User: The target is the cobalt-zinc-cadmium resistance protein CzcD from Luteococcus.

Target sequence: MTTELPLANQSGGCGCGHEHEIEVPTLVAGQIPHAVRHGAIIGALGQLPSGGRMDLVAPHVPTPLLDQIEQLFPGVYSTQVIDPTPQAYRIRFTKA

Starting minibinder sequence: NFLDFFFKMLDKETKEEIFEGAESALRVLARNGIPIDRETRRRVIEIVLEDYARNNGLLPKEDQ

The predicted pose of the binder on its target:
Amino acid sequence: MTTELPLANQSGGCGCGHEHEIEVPTLVAGQIPHAVRHGAIIGALGQLPSGGRMDLVAPHVPTPLLDQIEQLFPGVYSTQVIDPTPQAYRIRFTKA
Amino acid sequence: NFLDFFFKMLDKETKEEIFEGAESALRVLARNGIPIDRETRRRVIEIVLEDYARNNGLLPKEDQ
């Protein structure tokens, strides 16, 4: 019986005994006032160094925001949806 | 400049929201190892304020 386990064992939350554990700094969209939410996210992304990462936790994939980011910074950010649930999505941005 | 004038005209609650949004962004930047100097803080605040103004019809949409 093979154990092709999915990514059930991501070490993003707790990494004991290694110095390369990466905790990706996270914005929680619901904690940002709605009127300034897109600006806060764009502001953070714009100041990241090359190779910098940021996670966004949101109740929905924010397609309009993602489109705006690609228009503002064509080809600069890649995105990955991580472990979506009915209540939250985690979107990981990586700056080229 | 226009953004400074615009900011001064906002009510207290909106100013607090802009600062709160900016602080959320700055926290992520600090955790990415970026020194949060006055220039970085100013740039983040300006981006938040500019987006707010655009969404309220005070600046043209950059969609085009």
């Amino acid at each position: 019986m093979t154990t092709e386990l999915p990514l059930a064992n991501q070490s993003g939350g707790c990494g004991c005994g290694h110095e390369h554990e990466i905790e990706v700094p996270t914005l929680v969209a619901g904690q940002i006032p709605h009127a300034v939410r897109h600006g806060a996210i764009i502001g953070a992304l714009g100041q990241l160094p090359s190779g910098g990462r940021m996670d966004l936790v949101a109740p929905h994939v924010p397609t309009p925001l993602l489109d705006q980011i690609e228009q503002l910074f064509p080809g600069v950010y890649s995105t990955q949806v991580i472990d979506p649930t009915p209540q939250a999505y985690r979107i990981r941005f990586t700056k080229a | 400049n226009f953004l400074d004038f615009f900011f001064k005209m906002l009510d207290k609650e909106t100013k607090e929201e802009i600062f709160e949004g900016a602080e959320s962004a700055l926290r992520v930047l600090a955790r990415n190892g970026i020194p949060i100097d006055r220039e970085t803080r100013r740039r983040v605040i300006e981006i938040v304020l500019e987006d707010y103004a655009r969404n309220n019809g005070l600046l043209p949409k950059e969609d085009q």

Advisor: All structures and binding changes here are computed predictions, unconfirmed by measurement.

User: With the starting binder as the reference, what's the predicted effect of L29Y/I34Y/D63Q on binding?

Advisor: Strongly negative. Binder L29, in helix 2, and I34, in the following loop, both rest against target L48, and neither tyrosine keeps that contact. Y29 gains a hydrogen bond to the backbone of target A44, but the rings may be too bulky here. Binder position 63 has no lasting contact either way.

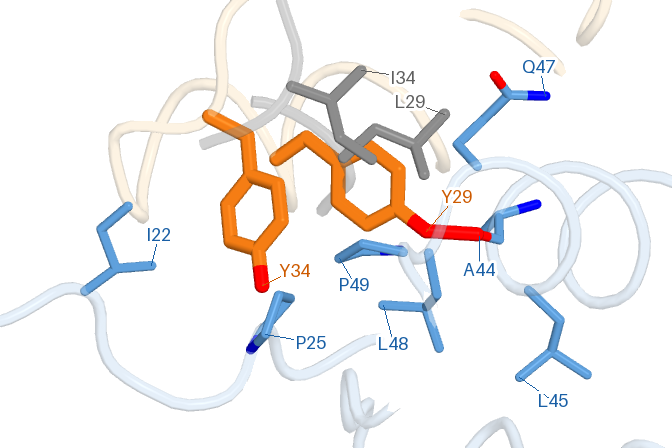
L29Y/I34Y near target P25, A44, Q47 and L48, with old side chains gray, new ones orange and target residues blue. Throughout, dashed lines are the polar contacts of just the one model drawn; a bond that most other predictions lack is treated as absent in the text.

User: Is binding predicted to be lost with I18F/N32T/I47L?

Advisor: Yes, it declines. Binder F18 meets target V36 more fully, but T32 gives up target L48 and a hydrogen bond to the target's R53 backbone, while binder L47 loses target I42. No single swap can be blamed.

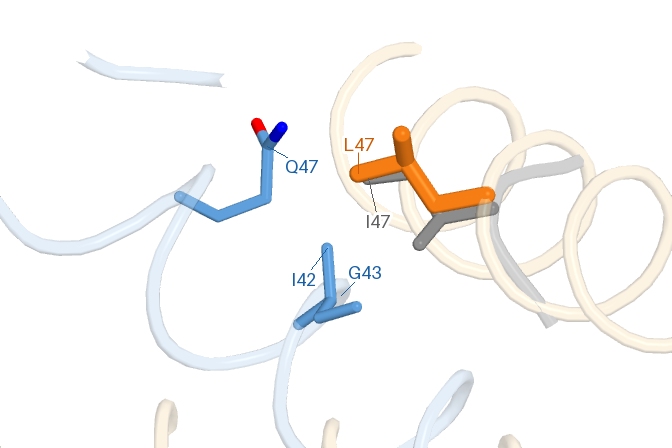
I47L beside target I42, G43 and Q47, with the old binder overlaid on the new pose.

User: Say we put N32Q, L29K and D51E into the binder. Does L29K/N32Q/D51E mean gain, loss or no real change?

Advisor: A large predicted loss. The mutant has no reliable modelled placement, so its contacts are unknown. One possible cause is the charged lysine replacing a leucine that lies against target A44, Q47 and L48.

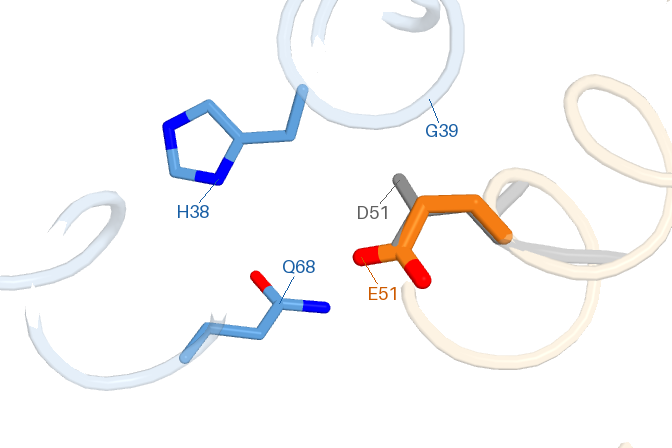
D51E near target H38, G39 and Q68, with the mutant overlaid on the earlier pose.

User: What's the expected effect of N32A/I47T/V48I?

Advisor: Positive, and this mutant becomes the reference. In binder helix 3, the larger I48 keeps target V36 and G39 and adds A40, perhaps filling that nonpolar surface better. Binder T47 retains target I42 and G43, and binder T40 picks up target Q47. A32 still touches target P25 but gives up L48 and the R53 hydrogen bond, so that bond appears dispensable. The credit belongs to the swaps as a group.

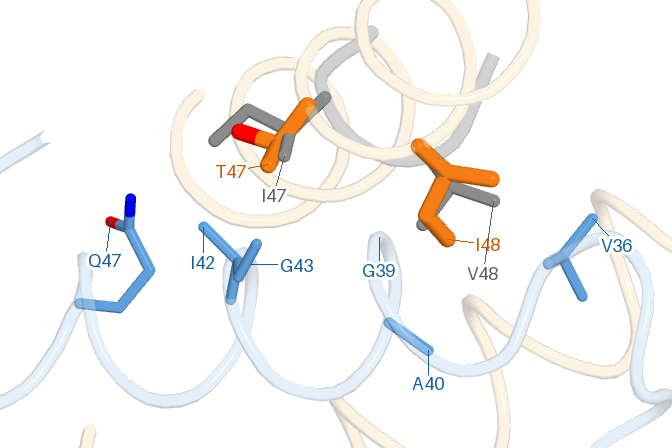
I47T/V48I against target V36, G39, A40, I42 and G43.

User: Does I34M/I48S/Y52I cost any binding?

Advisor: Yes, predicted binding drops. Binder M34 trades target P49 for P25, A44 and M54, but the small, polar S48 holds only target V36, and I52 loses the tyrosine's contact with target A35. Thinner coverage by helix 3 may outweigh the methionine's reach.

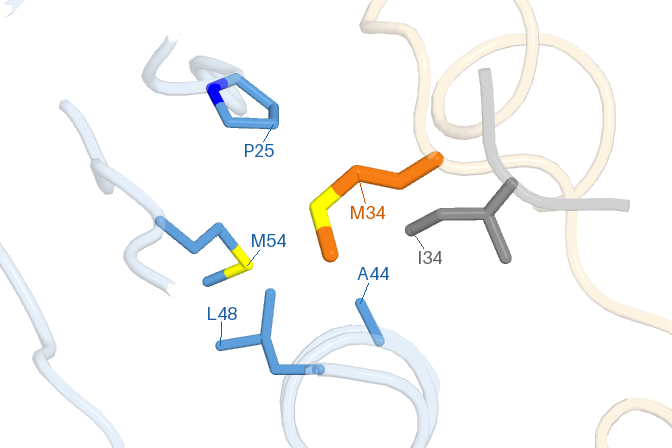
I34M among target P25, A44, L48 and M54, with the old binder overlaid on the new pose.

User: Suppose the binder carries E17I/L29Y/Y52L. Gain, loss or no real change?

Advisor: Loss, and a large one in the prediction. Binder I17 adds target V36, and L52 shifts there from target A35. Y29 again hydrogen-bonds to the target's A44 backbone, yet binder A25 loses that alanine and binder I34 loses target L48. The ring may be crowding its neighbors off the surface.

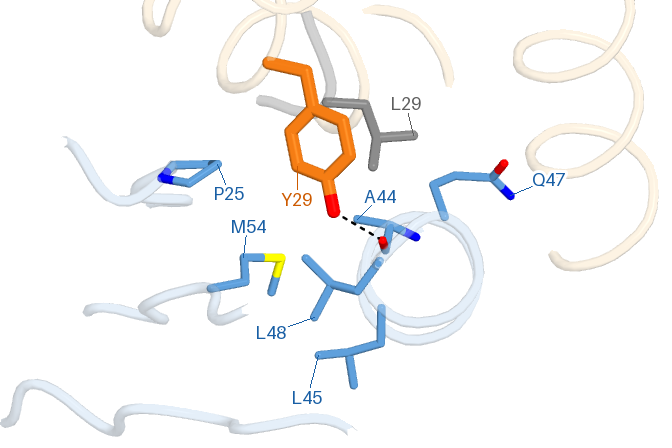
L29Y beside target P25, A44, Q47, L48 and M54.

User: How does N1S/E16R/K61P affect predicted binding?

Advisor: Positively, making this the new reference. Binder positions 1 and 61 lie in the terminal loops and position 16 in helix 2. None touches the target consistently before or after, so the contacts don't explain the gain.

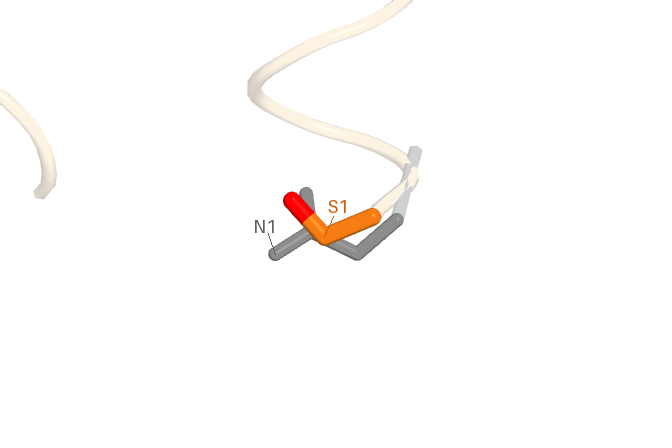
N1S, with no target residue near enough to draw.

User: Is binding lost with E17D/S24A/L29V?

Advisor: No, it's predicted to be preserved, though these swaps aren't carried forward. Binder V29 keeps the leucine's contacts with target A44 and Q47, suggesting a smaller nonpolar branch suffices. D17 adds target V36 alongside P33, and binder position 24 only grazes the target as either residue.

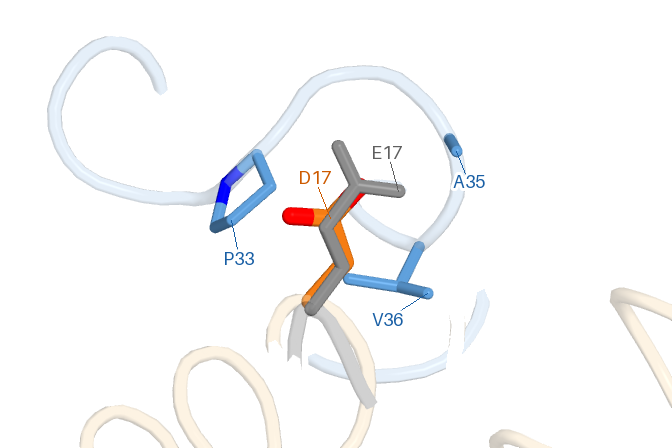
E17D near target P33, A35 and V36.

User: Say we engineer in I18Y/T40Q/Y52I. Gain, loss or no real change?

Advisor: A steep predicted loss. Binder position 18 still only brushes target V36, and position 40 still meets target Q47. The clearest change is at binder 52, where isoleucine hardly reaches target A35. The tyrosine's length may matter, though the contacts change little for so large a drop.

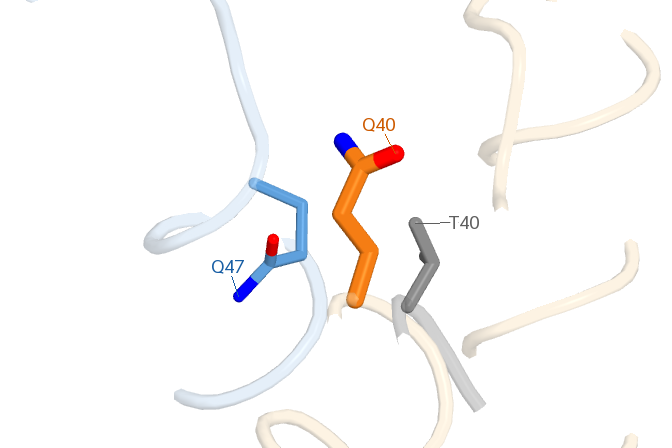
T40Q beside target Q47.

User: What's the computed effect of G21M/A32Y/I34Y?

Advisor: Very negative, with no dependable bound arrangement to inspect. In the reference, binder G21 skims target I32, P33, V36 and A40, while binder A32 meets target P25 and binder I34 covers target L48 and P49. Every swap adds bulk, so crowding is plausible.

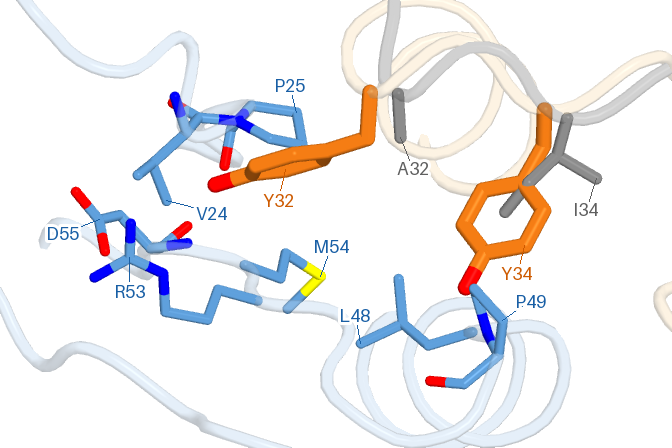
A32Y/I34Y near target P25, L48, P49 and M54, with the mutant overlaid on the earlier pose.

User: Does binding suffer with E20K/I34L/D51G?

Advisor: Yes, it's predicted to weaken. Binder D51 touches target G39 and hydrogen-bonds to target Q68, and glycine does neither. Binder L34 leaves target L48 and P49 for Q47. Either change could contribute, whereas K20 keeps target P33 despite the reversed charge.

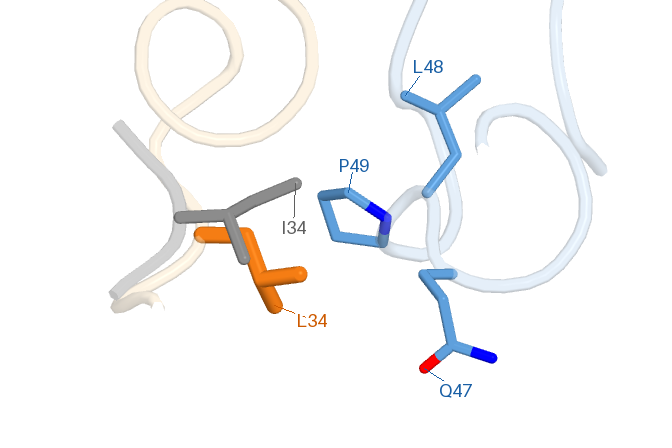
I34L beside target Q47, L48 and P49.

User: Imagine A25S/V44E/Y52R in the binder. Gain, loss or no real change?

Advisor: A heavy computed loss, and the mutant's placement is uncertain. In the reference, binder A25 sits against target A44, binder V44 grazes target G43 and Q47, and binder Y52 covers target A35. Burying a hydroxyl or charges against this uncharged stretch would probably be costly.

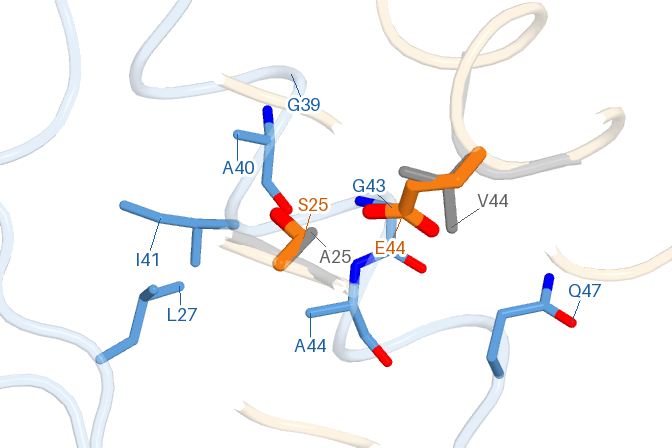
A25S/V44E near target A40, G43, A44 and Q47, with the mutant overlaid on the earlier pose.

User: What effect is expected from G21F/R31A/D51T?

Advisor: A sharply negative one. Binder F21 presses on target I32, P33 and V36, but neighboring binder E20 loses target P33, so the ring may act as a wedge. Binder A31 drops the arginine's faint contacts. T51 loses the hydrogen bond to target Q68, although binder N55 forms one instead.

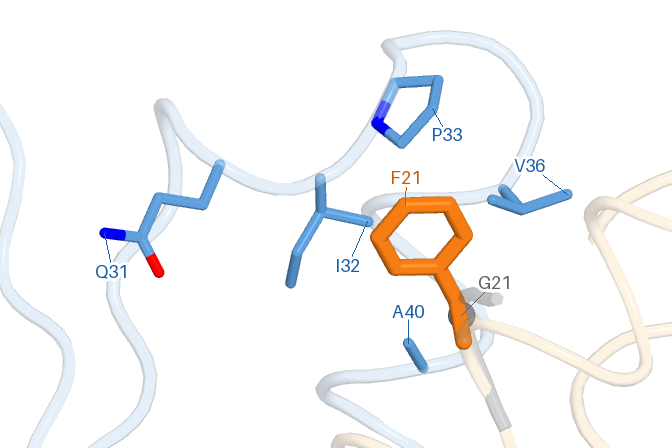
G21F among target Q31, I32, P33, V36 and A40.

User: Is binding lost with E17K/A25G/T47Y?

Advisor: Yes, modelled binding declines. Without its methyl group, binder position 25 scarcely reaches target A44. Binder Y47 gains target G39 as binder I48 loses it, and K17 stays on target P33. A looser fit against the target's helix is a possible explanation.

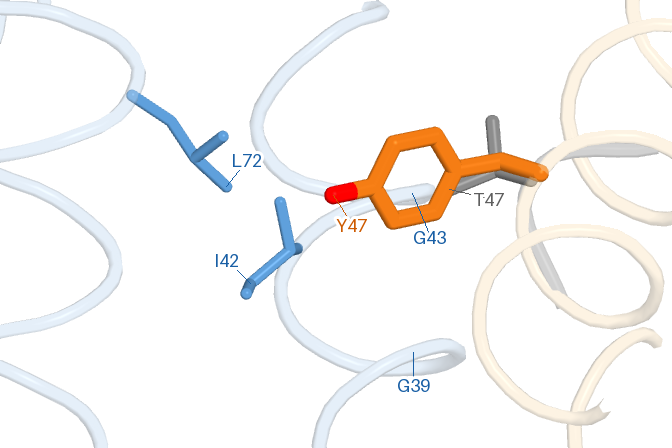
T47Y near target G39, I42, G43 and L72, with the old binder overlaid on the new pose.

User: Say we introduce E17I/L29V/R43N. Gain, loss or no real change?

Advisor: No real change is predicted, so the reference stands. Binder V29 again holds target A44 and Q47, and I17 adds target V36. The shorter N43 largely lets go of target Q47 while binder V44 picks it up, so these shifts may balance out.

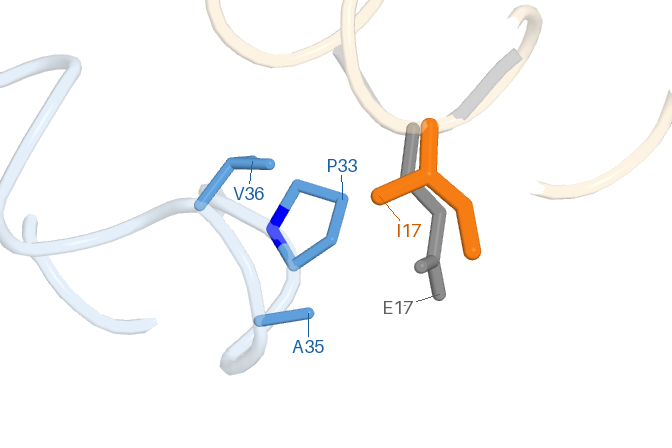
E17I beside target P33, A35 and V36.

User: What's the predicted effect of A25N/R43L/Y52W?

Advisor: Strongly negative, and no trustworthy complex emerges. The original binder residues meet target A44, Q47 and A35, respectively. Asparagine may be too large and polar for the alanine's place, but its effect can't be separated from those of the other swaps.

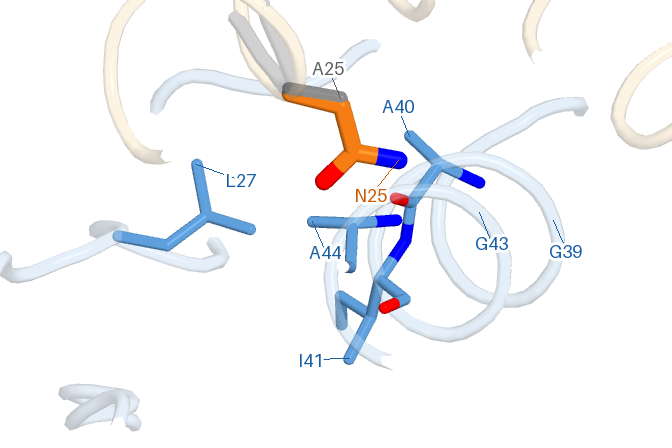
A25N near target L27, A40, G43 and A44, with the mutant overlaid on the earlier pose.

User: Does E20M/L29Q/R43M weaken binding?

Advisor: Yes, predicted binding falls a long way. Binder M20 keeps target P33, while M43 only brushes target Q47. Binder Q29 replaces nonpolar contact with target A44 by a hydrogen bond to its backbone. That bond may not repay the cost of taking an amide out of water.

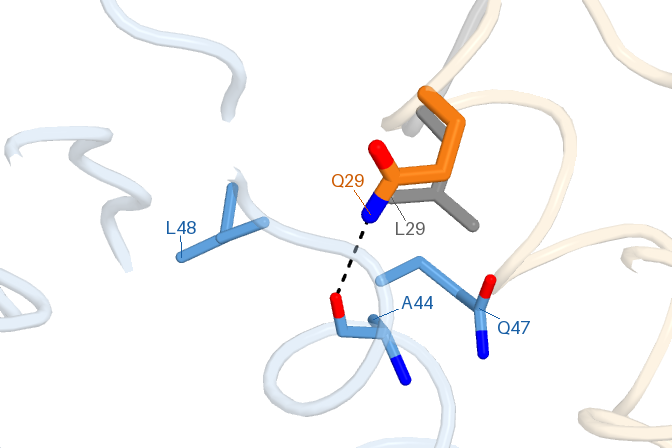
L29Q beside target A44, Q47 and L48.

User: Suppose we make E17L/L29E/I34L. Gain, loss or no real change?

Advisor: A large expected loss. Binder L17 keeps target P33, but E29 loses target A44, and L34 holds target P49 without L48. A carboxylate probably suits this nonpolar patch poorly, and leucine's different branching may compound the problem.

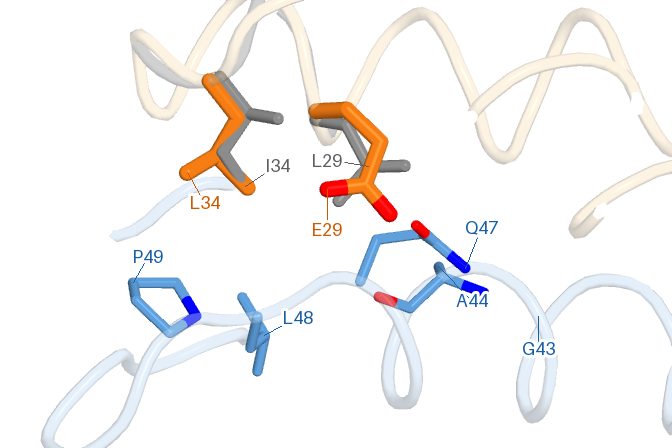
L29E/I34L near target A44, Q47, L48 and P49.

User: Which design comes out best overall?

Advisor: The predictions favor the reference carrying N1S/E16R/N32A/I47T/V48I/K61P. It is expected to bind better than the starting design, and its interface is modelled with confidence.

Final sequence: SFLDFFFKMLDKETKREIFEGAESALRVLARAGIPIDRETRRRVIETILEDYARNNGLLPPEDQ

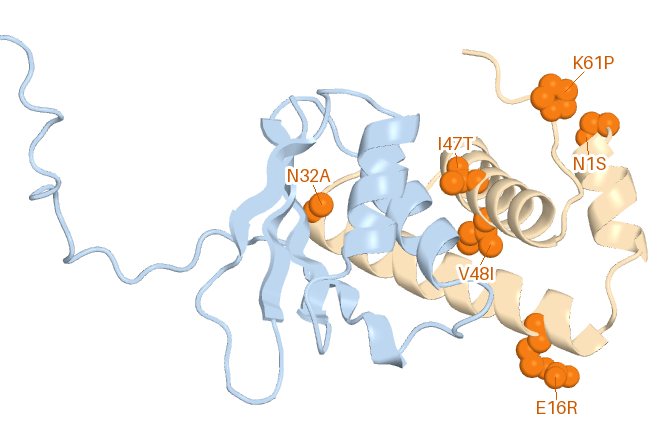
The whole final complex, with the target pale blue, the binder pale orange and side chains that differ from the start as orange spheres.

User: What does this target want from a binder?

Advisor: The predictions favor two helices fitted closely against a mostly nonpolar surface. Because the swaps come in groups, each position's preference is an inference.

On binder helix 2, they favor glycine at 21 and alanine at 25 and 32, with V28 covering target P25, L27 and M54. Binder position 29 suits leucine or valine against target A44 and Q47. In the binder's loop, isoleucine at 34 is the only residue tried that spans target L48 and P49.

On binder helix 3, they favor T47 against target I42 and G43, and I48 across target V36, G39 and A40. Binder D51 supplies a hydrogen bond to target Q68, and binder Y52 reaches target A35. There appears to be more freedom at binder 17, 24 and 43.

The predictions argue against aromatic, polar or charged residues at binder 29, even when they add a hydrogen bond. They also discourage bulk at 21 and 32, a small polar residue at 48, and replacing binder A25, I34, D51 or Y52.